Engineer: An aspartate on a target loop, with a nanobody's CDR2 gathered around it, marks this site. The target is listed as proteinase inhibitor I4 serpin from Bacteroidota, possibly just one domain.

Target: MKKNVFLILVCSTVCFISCSDNDDNGRCGLEPQVGNCDAAIPKFYFDKEEQKCKEFTWGGCGGVVPFDTLEECLECEK

Starting nanobody: QVQLQESGGGLVQPGGSLRLSCAASGSTFSIRAMGWYRQVPGKERELVATISRGGSTYFADSARGRFTISRGNAKNTVYLQMNNLKPEDTAVYYCWSTSIRGPLEKTWGQGTQVTVSS

Folding the sequences together gives this model.
Amino acid sequence: MKKNVFLILVCSTVCFISCSDNDDNGRCGLEPQVGNCDAAIPKFYFDKEEQKCKEFTWGGCGGVVPFDTLEECLECEK
Amino acid sequence: QVQLQESGGGLVQPGGSLRLSCAASGSTFSIRAMGWYRQVPGKERELVATISRGGSTYFADSARGRFTISRGNAKNTVYLQMNNLKPEDTAVYYCWSTSIRGPLEKTWGQGTQVTVSS
């Protein structure tokens, strides 16, 4: 089980749930991809290892763009 | 590796102009894009402008219309022409680049100070 919990150790009864409420349909888990176009446009992704939003430079077409704005991405940083 | 060297910063009056230069050296053929960020002390760096390998440009809203970005002749030198400067443009300006091989990583220059003040 995971999240737990350090508080799990109190093992009280049923579940005491501490859910993250800023998981936006998995966009926080998307890996950014620059794509094949030649533009250099700032976009954003959530780095799960560092638990921080980061900027990458999107090519302007194709690829994977998790978030268009930092504000949207910051919801992943709960 | 790529090394970036900025120049051209200085003190200028409101309404004035400055031209920043960034010269790239080292493995410059791997550069996918270059550009400029700026940072006011105590704040996060913010994007100013980018130029891609093919010459496509992007500008932050604060720079659009007043700044232009271009490449020098055959070498990997990028220029930021800043016109109609305002006090809020005062910051350390950093050149940066990203590479074809590691496109999520940025290489940064040392920064050059721009001060807009009467």

How do they meet?

Analyst: Every structure and binding effect here comes from computation, with nothing measured. Numbering is sequential along each chain, not by an antibody scheme. The aspartate is the target's Asp38, hydrogen-bonded to binder Ser52 and Gly54. CDR2 also covers the target's Ala39 to Pro42, while CDR1, CDR3 and the framework reach its Pro32, Val34 and the strand from Glu55 to Thr57.

Engineer: Mutations are always in the binder, each made on the best design so far. Does proline in place of Leu104 enhance affinity?

Analyst: No, predicted affinity is diminished. Leu104 in CDR3 rests against the target's Pro32 and Phe56, and the mutant has no dependable placement. Proline probably lacks the reach for that hydrophobic patch, and it constrains the backbone.

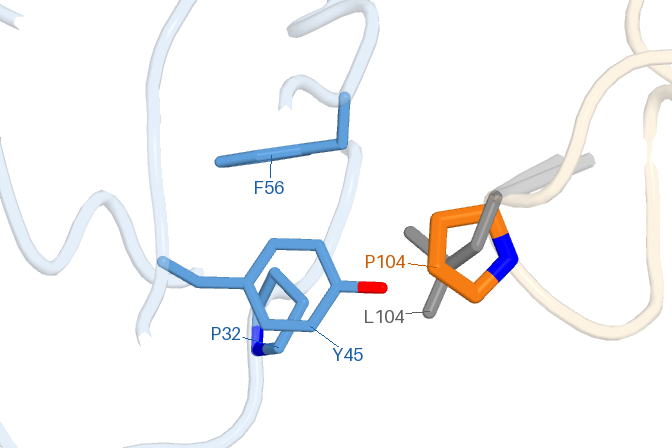
Proline in place of Leu104 near target Pro32, Tyr45 and Phe56, with the old side chain gray, the new one orange and target residues blue. Here and below, any dashes link polar atoms that lie close in one sampled model; the discussion ignores those that don't recur across predictions.

Engineer: Does affinity improve with serine in place of Gly55 and aspartate in place of Tyr58?

Analyst: No, predicted affinity drops steeply. In CDR2, Gly55 only grazes the target's Asp38, while Tyr58 covers its Ile41 and Pro42. The mutant's binding mode is uncertain. A charge plausibly suits that nonpolar surface poorly, but either mutation could be responsible.

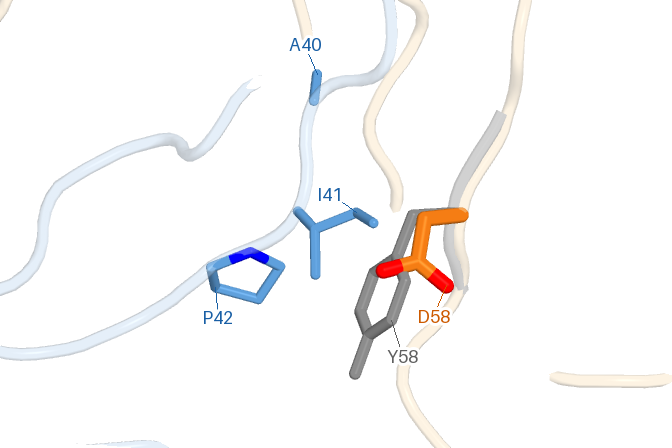
Aspartate in place of Tyr58, laid onto the earlier design's pose, with target Ala40, Ile41 and Pro42.

Engineer: Is binding preserved, improved or reduced with arginine in place of Pro103?

Analyst: Reduced, by prediction. Pro103 in CDR3 touches the target's Val34, and the arginine mutant cannot be positioned reliably. The proline may supply both a compact nonpolar contact and loop stiffness.

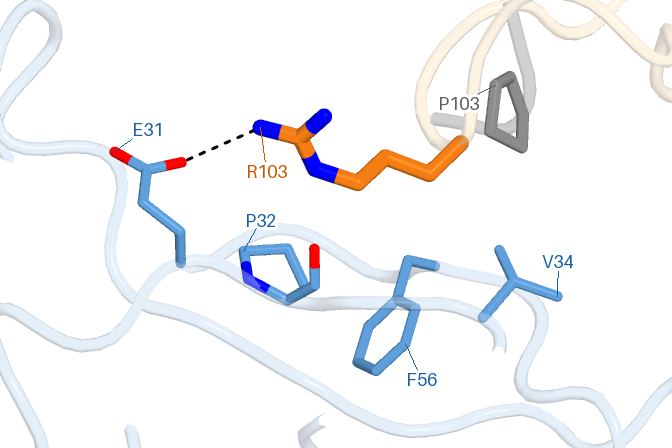
Arginine in place of Pro103, with target Glu31, Pro32, Val34 and Phe56.

Engineer: Is the mutant with phenylalanine in place of Thr50 and lysine in place of Arg53 a worse binder?

Analyst: Yes, it is predicted to be far worse. Thr50 in CDR2 hydrogen-bonds to the backbone of target Ala40, and Arg53 just brushes target Asp38. No convincing complex emerges. The ring may be too bulky at 50, though its effect isn't separated from the lysine's.

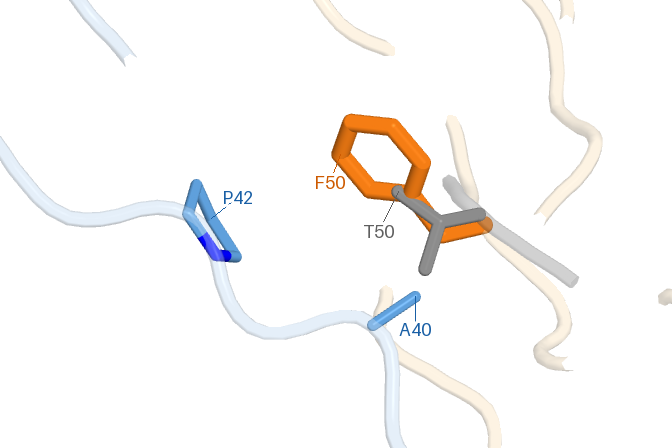
Phenylalanine in place of Thr50, with target Ala40 and Pro42.

Engineer: Which way does affinity move with glycine in place of Lys106?

Analyst: Sharply downward, in the prediction. Lys106 in CDR3 hydrogen-bonds to the backbone of target Glu55, and the mutant's placement is unresolved. Glycine removes a positive side chain beside an acidic residue and may also loosen the loop.

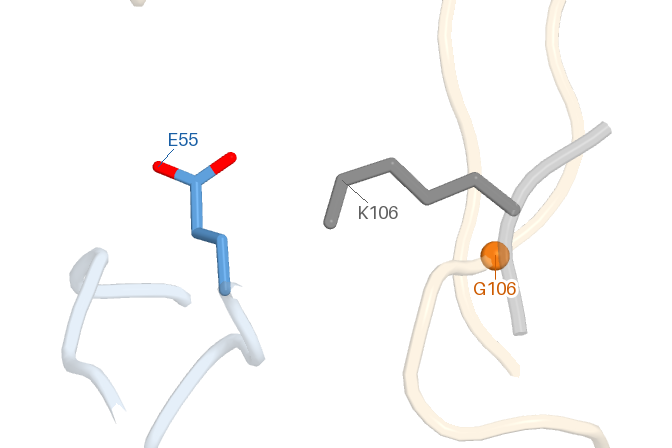
Glycine in place of Lys106, with target Glu55.

Engineer: What does asparagine in place of Ser56 do to binding?

Analyst: Predicted binding becomes stronger, making this the best design so far. Ser56 in CDR2 simply leans on the target's Ala39. Asparagine keeps that contact and hydrogen-bonds to the backbone and side chain of target Asp38. The longer amide's reach seems to outweigh binder Arg32 losing its bond to the Ala39 backbone.

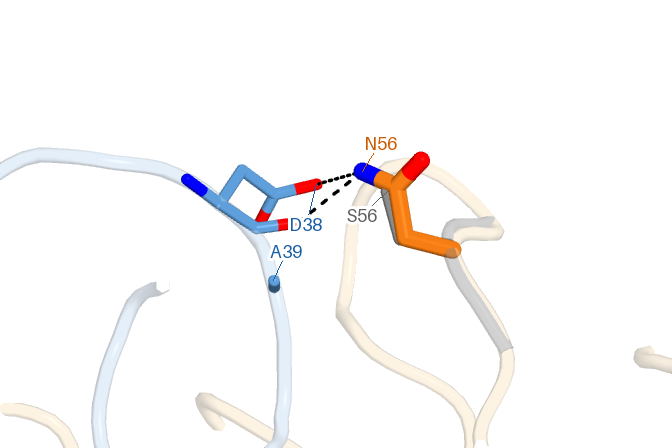
Asparagine in place of Ser56, with target Asp38 and Ala39.

Engineer: Do leucines in place of Arg32 and Tyr58 enhance affinity over that design?

Analyst: No, computed affinity is greatly diminished, with no trustworthy binding mode. Arg32 in CDR1 lies along the target's Val34 and hydrogen-bonds to its Thr57 backbone. A leucine side chain cannot make that bond, nor match tyrosine's flat face against target Ile41 and Pro42. Either loss could matter.

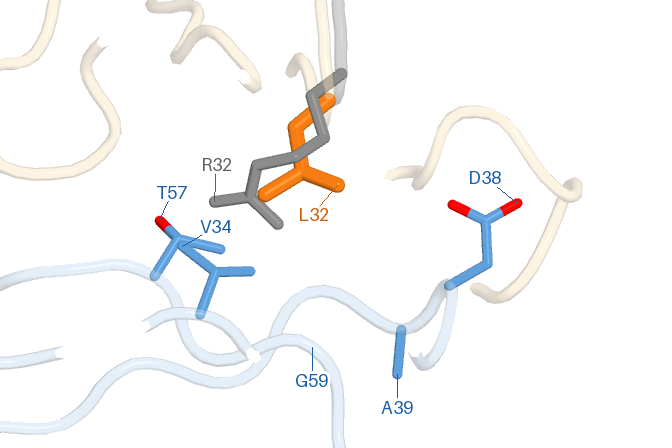
Leucine in place of Arg32, with target Val34, Asp38, Ala39, Thr57 and Gly59.

Engineer: Does serine in place of Gly54 improve affinity?

Analyst: No, predicted affinity drops. Serine keeps glycine's backbone hydrogen bond to target Asp38 and adds a side-chain bond, but binder Ser52 loses its own to that carboxylate. The new bond apparently displaces an existing one, and this turn may prefer glycine's backbone freedom.

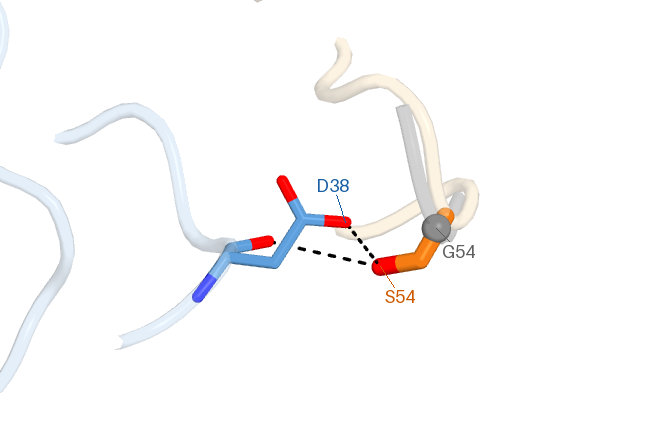
Serine in place of Gly54, with target Asp38.

Engineer: Is binding preserved, improved or reduced with tyrosine in place of Ser52 and arginine in place of Gly54?

Analyst: Heavily reduced, as modelled. Both original residues hydrogen-bond to the target's Asp38, and Ser52 nestles against it and neighbouring Ala39. The mutant finds no clear seat. Arginine complements aspartate in charge, but large side chains probably crowd this turn.

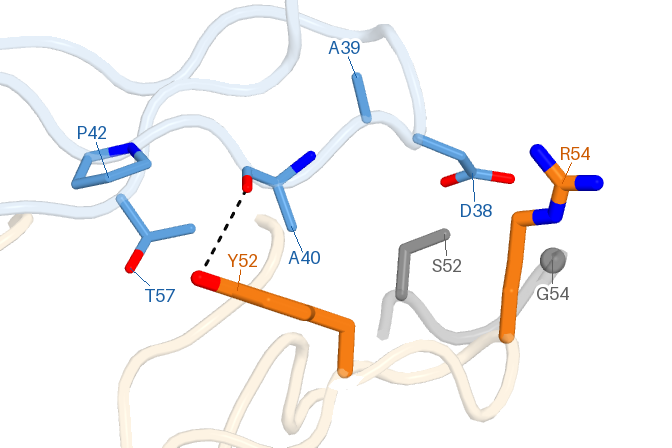
Tyrosine in place of Ser52 and arginine in place of Gly54, with target Asp38, Ala39, Ala40, Pro42 and Thr57.

Engineer: Is a mutant with only asparagine in place of Gly54 worse?

Analyst: Yes, far worse by prediction. Glycine's backbone bond to target Asp38 gives way to an uncertain interface. Taken with the serine result, this suggests that position 54 has little room for a side chain.

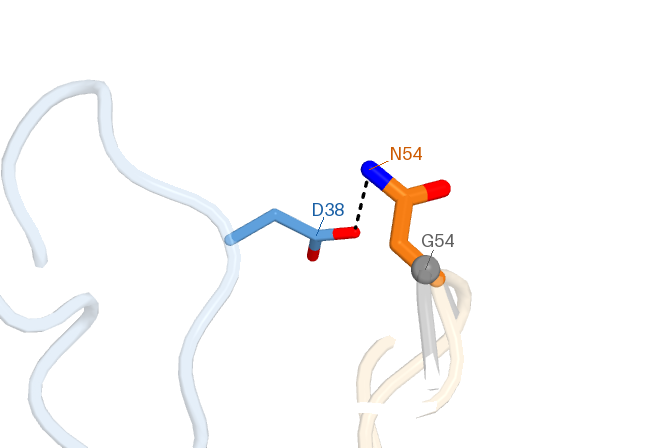
Asparagine in place of Gly54, with target Asp38.

Engineer: Where does affinity go with valine in place of Arg32 and asparagine in place of Tyr58?

Analyst: Far downward, computationally, and the placement is unreliable. Valine likely cannot span the target's Val34 and Thr57 as arginine does, and asparagine offers its Ile41 and Pro42 little nonpolar surface. Again, the effects can't be separated.

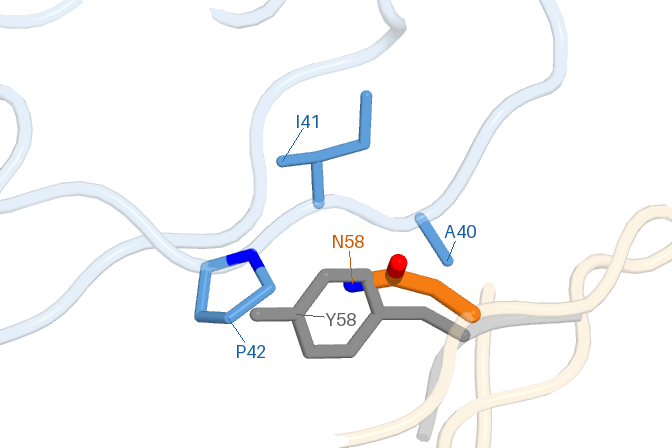
Asparagine in place of Tyr58, with target Ala40, Ile41 and Pro42.

Engineer: What follows from isoleucine in place of Asn56 and alanine in place of Lys106?

Analyst: Predicted binding becomes weaker. Isoleucine touches the target's Asp38 and Ala39 without asparagine's hydrogen bonds. Alanine gives up the salt bridge that Lys106 makes with target Glu55 in this design. Other contacts shift, with binder Leu104 trading target Pro32 for Tyr45, but the polar losses are the likelier cause.

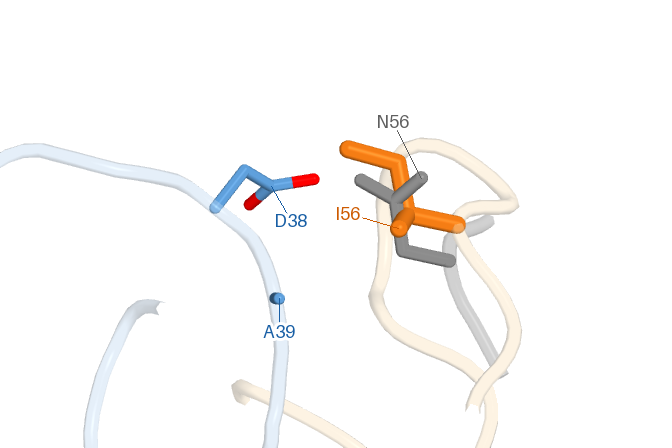
Isoleucine in place of Asn56, with target Asp38 and Ala39.

Engineer: Does tryptophan in place of Tyr58 enhance affinity?

Analyst: Yes, predicted affinity is enhanced, and the tryptophan joins Asn56 in the best design so far. It keeps the contact with target Pro42 but leaves Ile41, while binder Arg32 gains a hydrogen bond to the side chain of target Thr57. Aromatic faces stack well against proline, and the broader ring may do so better.

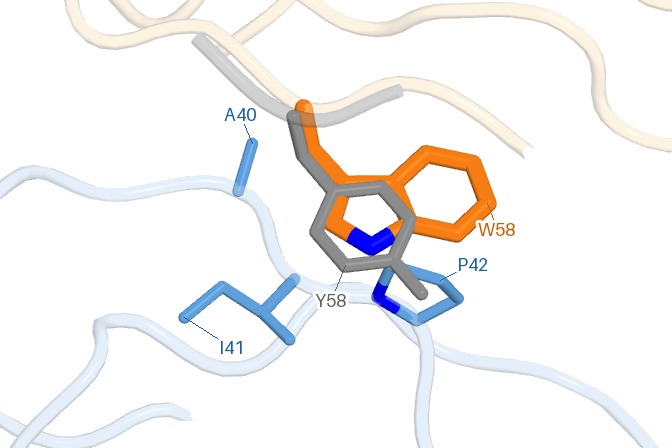
Tryptophan in place of Tyr58, with target Ala40, Ile41 and Pro42.

Engineer: Does affinity improve with valine in place of Ala33 and asparagine in place of Gly102?

Analyst: Yes, modelled affinity improves, and both carry forward. Ala33 in CDR1 hardly reaches the target's Ala40, whereas valine presses against Ala40 and Thr57, plausibly filling a gap. Position 102 in CDR3 has no consistent target contact before or after, though an indirect contribution remains possible.

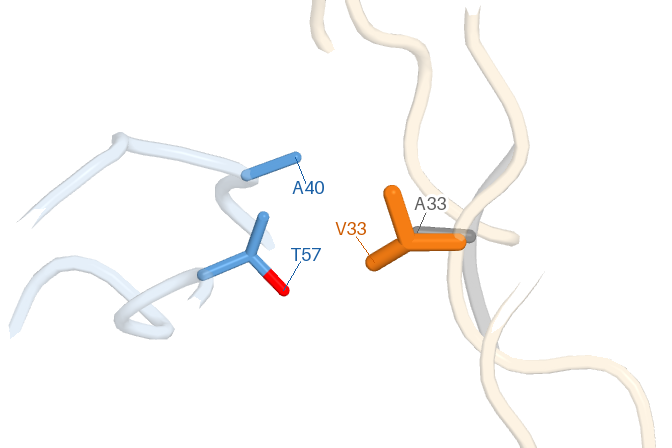
Valine in place of Ala33, with target Ala40 and Thr57.

Engineer: Is binding preserved, improved or reduced with serine in place of Phe29 and isoleucine in place of Thr50?

Analyst: Improved, in the prediction, so both enter the best design so far. Isoleucine exchanges threonine's bond to the target's Ala40 backbone for nonpolar contact with its Ala40, Pro42 and Thr57. Binder Lys106 regains its salt bridge to target Glu55, while Arg32's recent hydrogen bond and a few neighbouring contacts disappear. A medium, branched side chain seems to fit at 50. Position 29 in CDR1 has no lasting target contact either way, but its share isn't isolated.

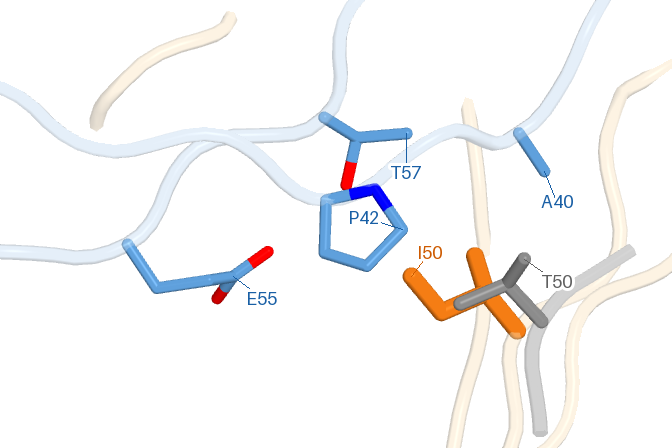
Isoleucine in place of Thr50, with target Ala40, Pro42, Glu55 and Thr57.

Engineer: Is the mutant with valine in place of the binder's Trp58 worse?

Analyst: Yes, it is expected to bind far worse. Valine still touches target Pro42, but framework Leu47 loses the target's Pro42 and Glu55, and Ile50 loses its Thr57. Binder Arg32 recovers its side-chain bond to Thr57, evidently without compensating. The large ring may support the whole nonpolar cluster.

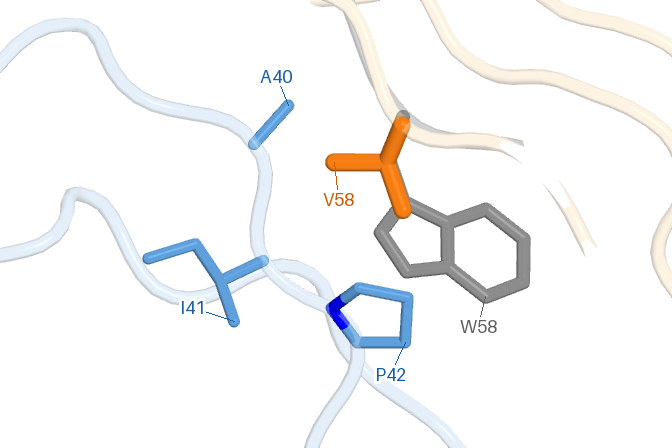
Valine in place of binder Trp58, with target Ala40, Ile41 and Pro42.

Engineer: How does affinity move with glutamate in place of Ser52 and proline in place of Asn56?

Analyst: Steeply downward, by prediction, with no settled binding mode. Both original residues hydrogen-bond to the backbone and side chain of target Asp38. Glutamate would bring a like charge near that carboxylate, and proline has no hydrogen to donate, so either could disrupt the network.

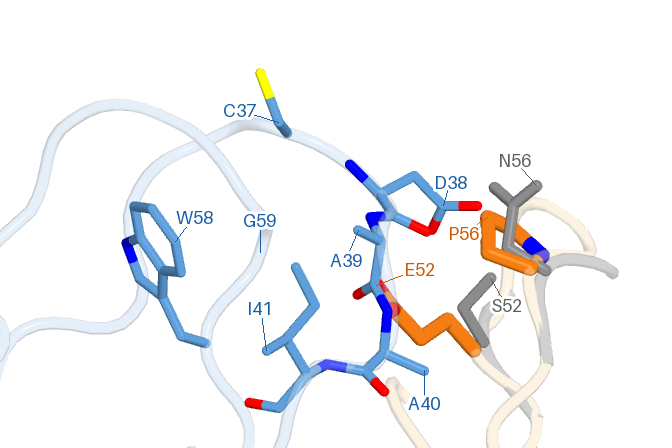
Glutamate in place of Ser52 and proline in place of Asn56, laid onto the earlier design's pose, with target Cys37 through Ile41, Trp58 and Gly59.

Engineer: What happens with glycine in place of Ser52 and leucine in place of Lys106?

Analyst: Computed binding becomes much weaker, and the complex is poorly defined. Glycine lacks the hydroxyl that engages target Asp38, and leucine lacks the charge that pairs with target Glu55. Both polar anchors are altered together, so neither takes the blame alone.

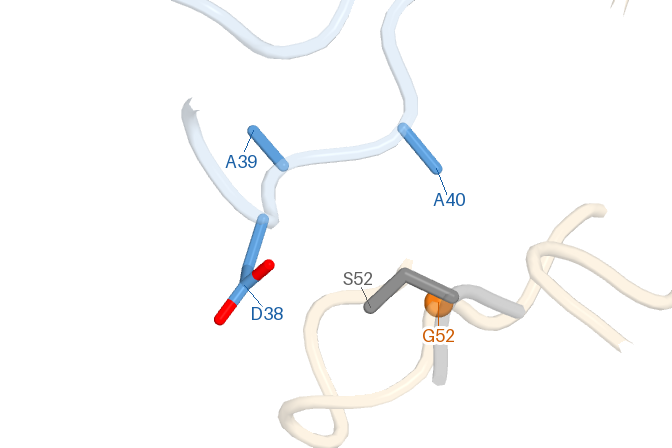
Glycine in place of Ser52, with target Asp38, Ala39 and Ala40.

Engineer: Does glutamate in place of Lys106 enhance affinity?

Analyst: No, predicted affinity is diminished. Lysine's salt bridge and hydrogen bond with target Glu55 dwindle to a glancing contact, as suits two like charges, although binder Leu104 picks up target Tyr45. The contacts don't explain why glycine here cost more in an earlier design.

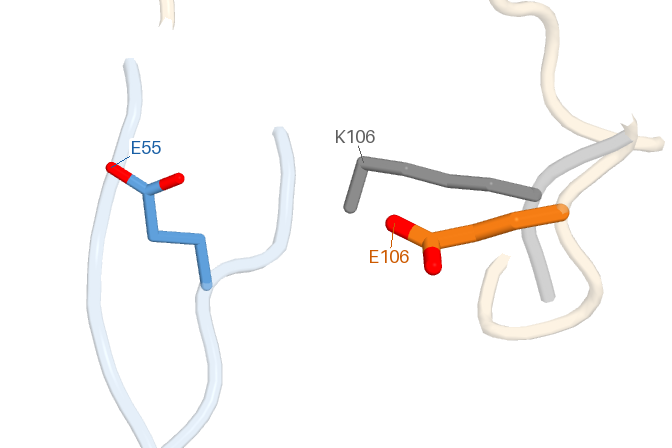
Glutamate in place of Lys106, with target Glu55.

Engineer: Which design is best overall?

Analyst: The one carrying Ser29, Val33, Ile50, Asn56, Trp58 and Asn102. It is predicted to bind far better than the start, with a confidently modelled interface.

Final nanobody: QVQLQESGGGLVQPGGSLRLSCAASGSTSSIRVMGWYRQVPGKERELVAIISRGGNTWFADSARGRFTISRGNAKNTVYLQMNNLKPEDTAVYYCWSTSIRNPLEKTWGQGTQVTVSS

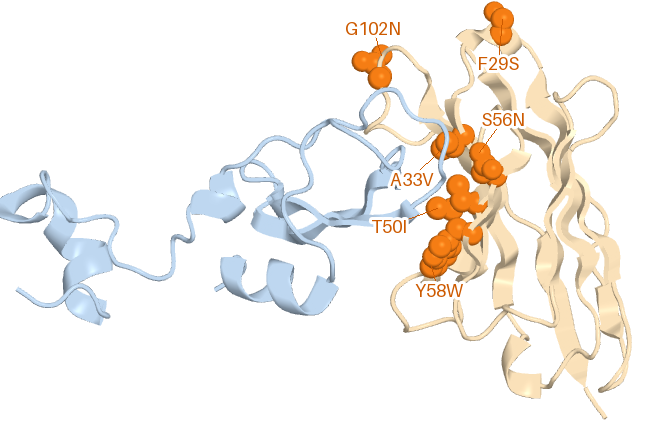
The whole final complex, with the target pale blue, the binder pale orange and side chains that differ from the start as orange spheres.

Engineer: What does this target want from a binder?

Analyst: Around the target's Asp38, the predictions favor a compact turn of hydrogen-bond donors: binder Ser52, Asn56 and the backbone of Arg53 and Gly54. Over the target's Ala40, Pro42 and Thr57, they favor a large aromatic at binder position 58, beside Leu47 and branched nonpolar residues at 33 and 50, though those last two were only tested with partner mutations. The target's Glu55 suits binder Lys106, alongside framework Tyr37. Binder Pro103 and Leu104 cover the target's Val34, Pro32 and Phe56, and Arg32 spans its Val34 and Thr57.

The predictions argue against adding a side chain at binder position 54, shrinking the ring at 58, removing the positive charge at 106, or putting arginine at 103 or proline at 104. On evidence from paired mutations only, they also discourage replacing Arg32 or Ser52, or placing an aromatic at 50.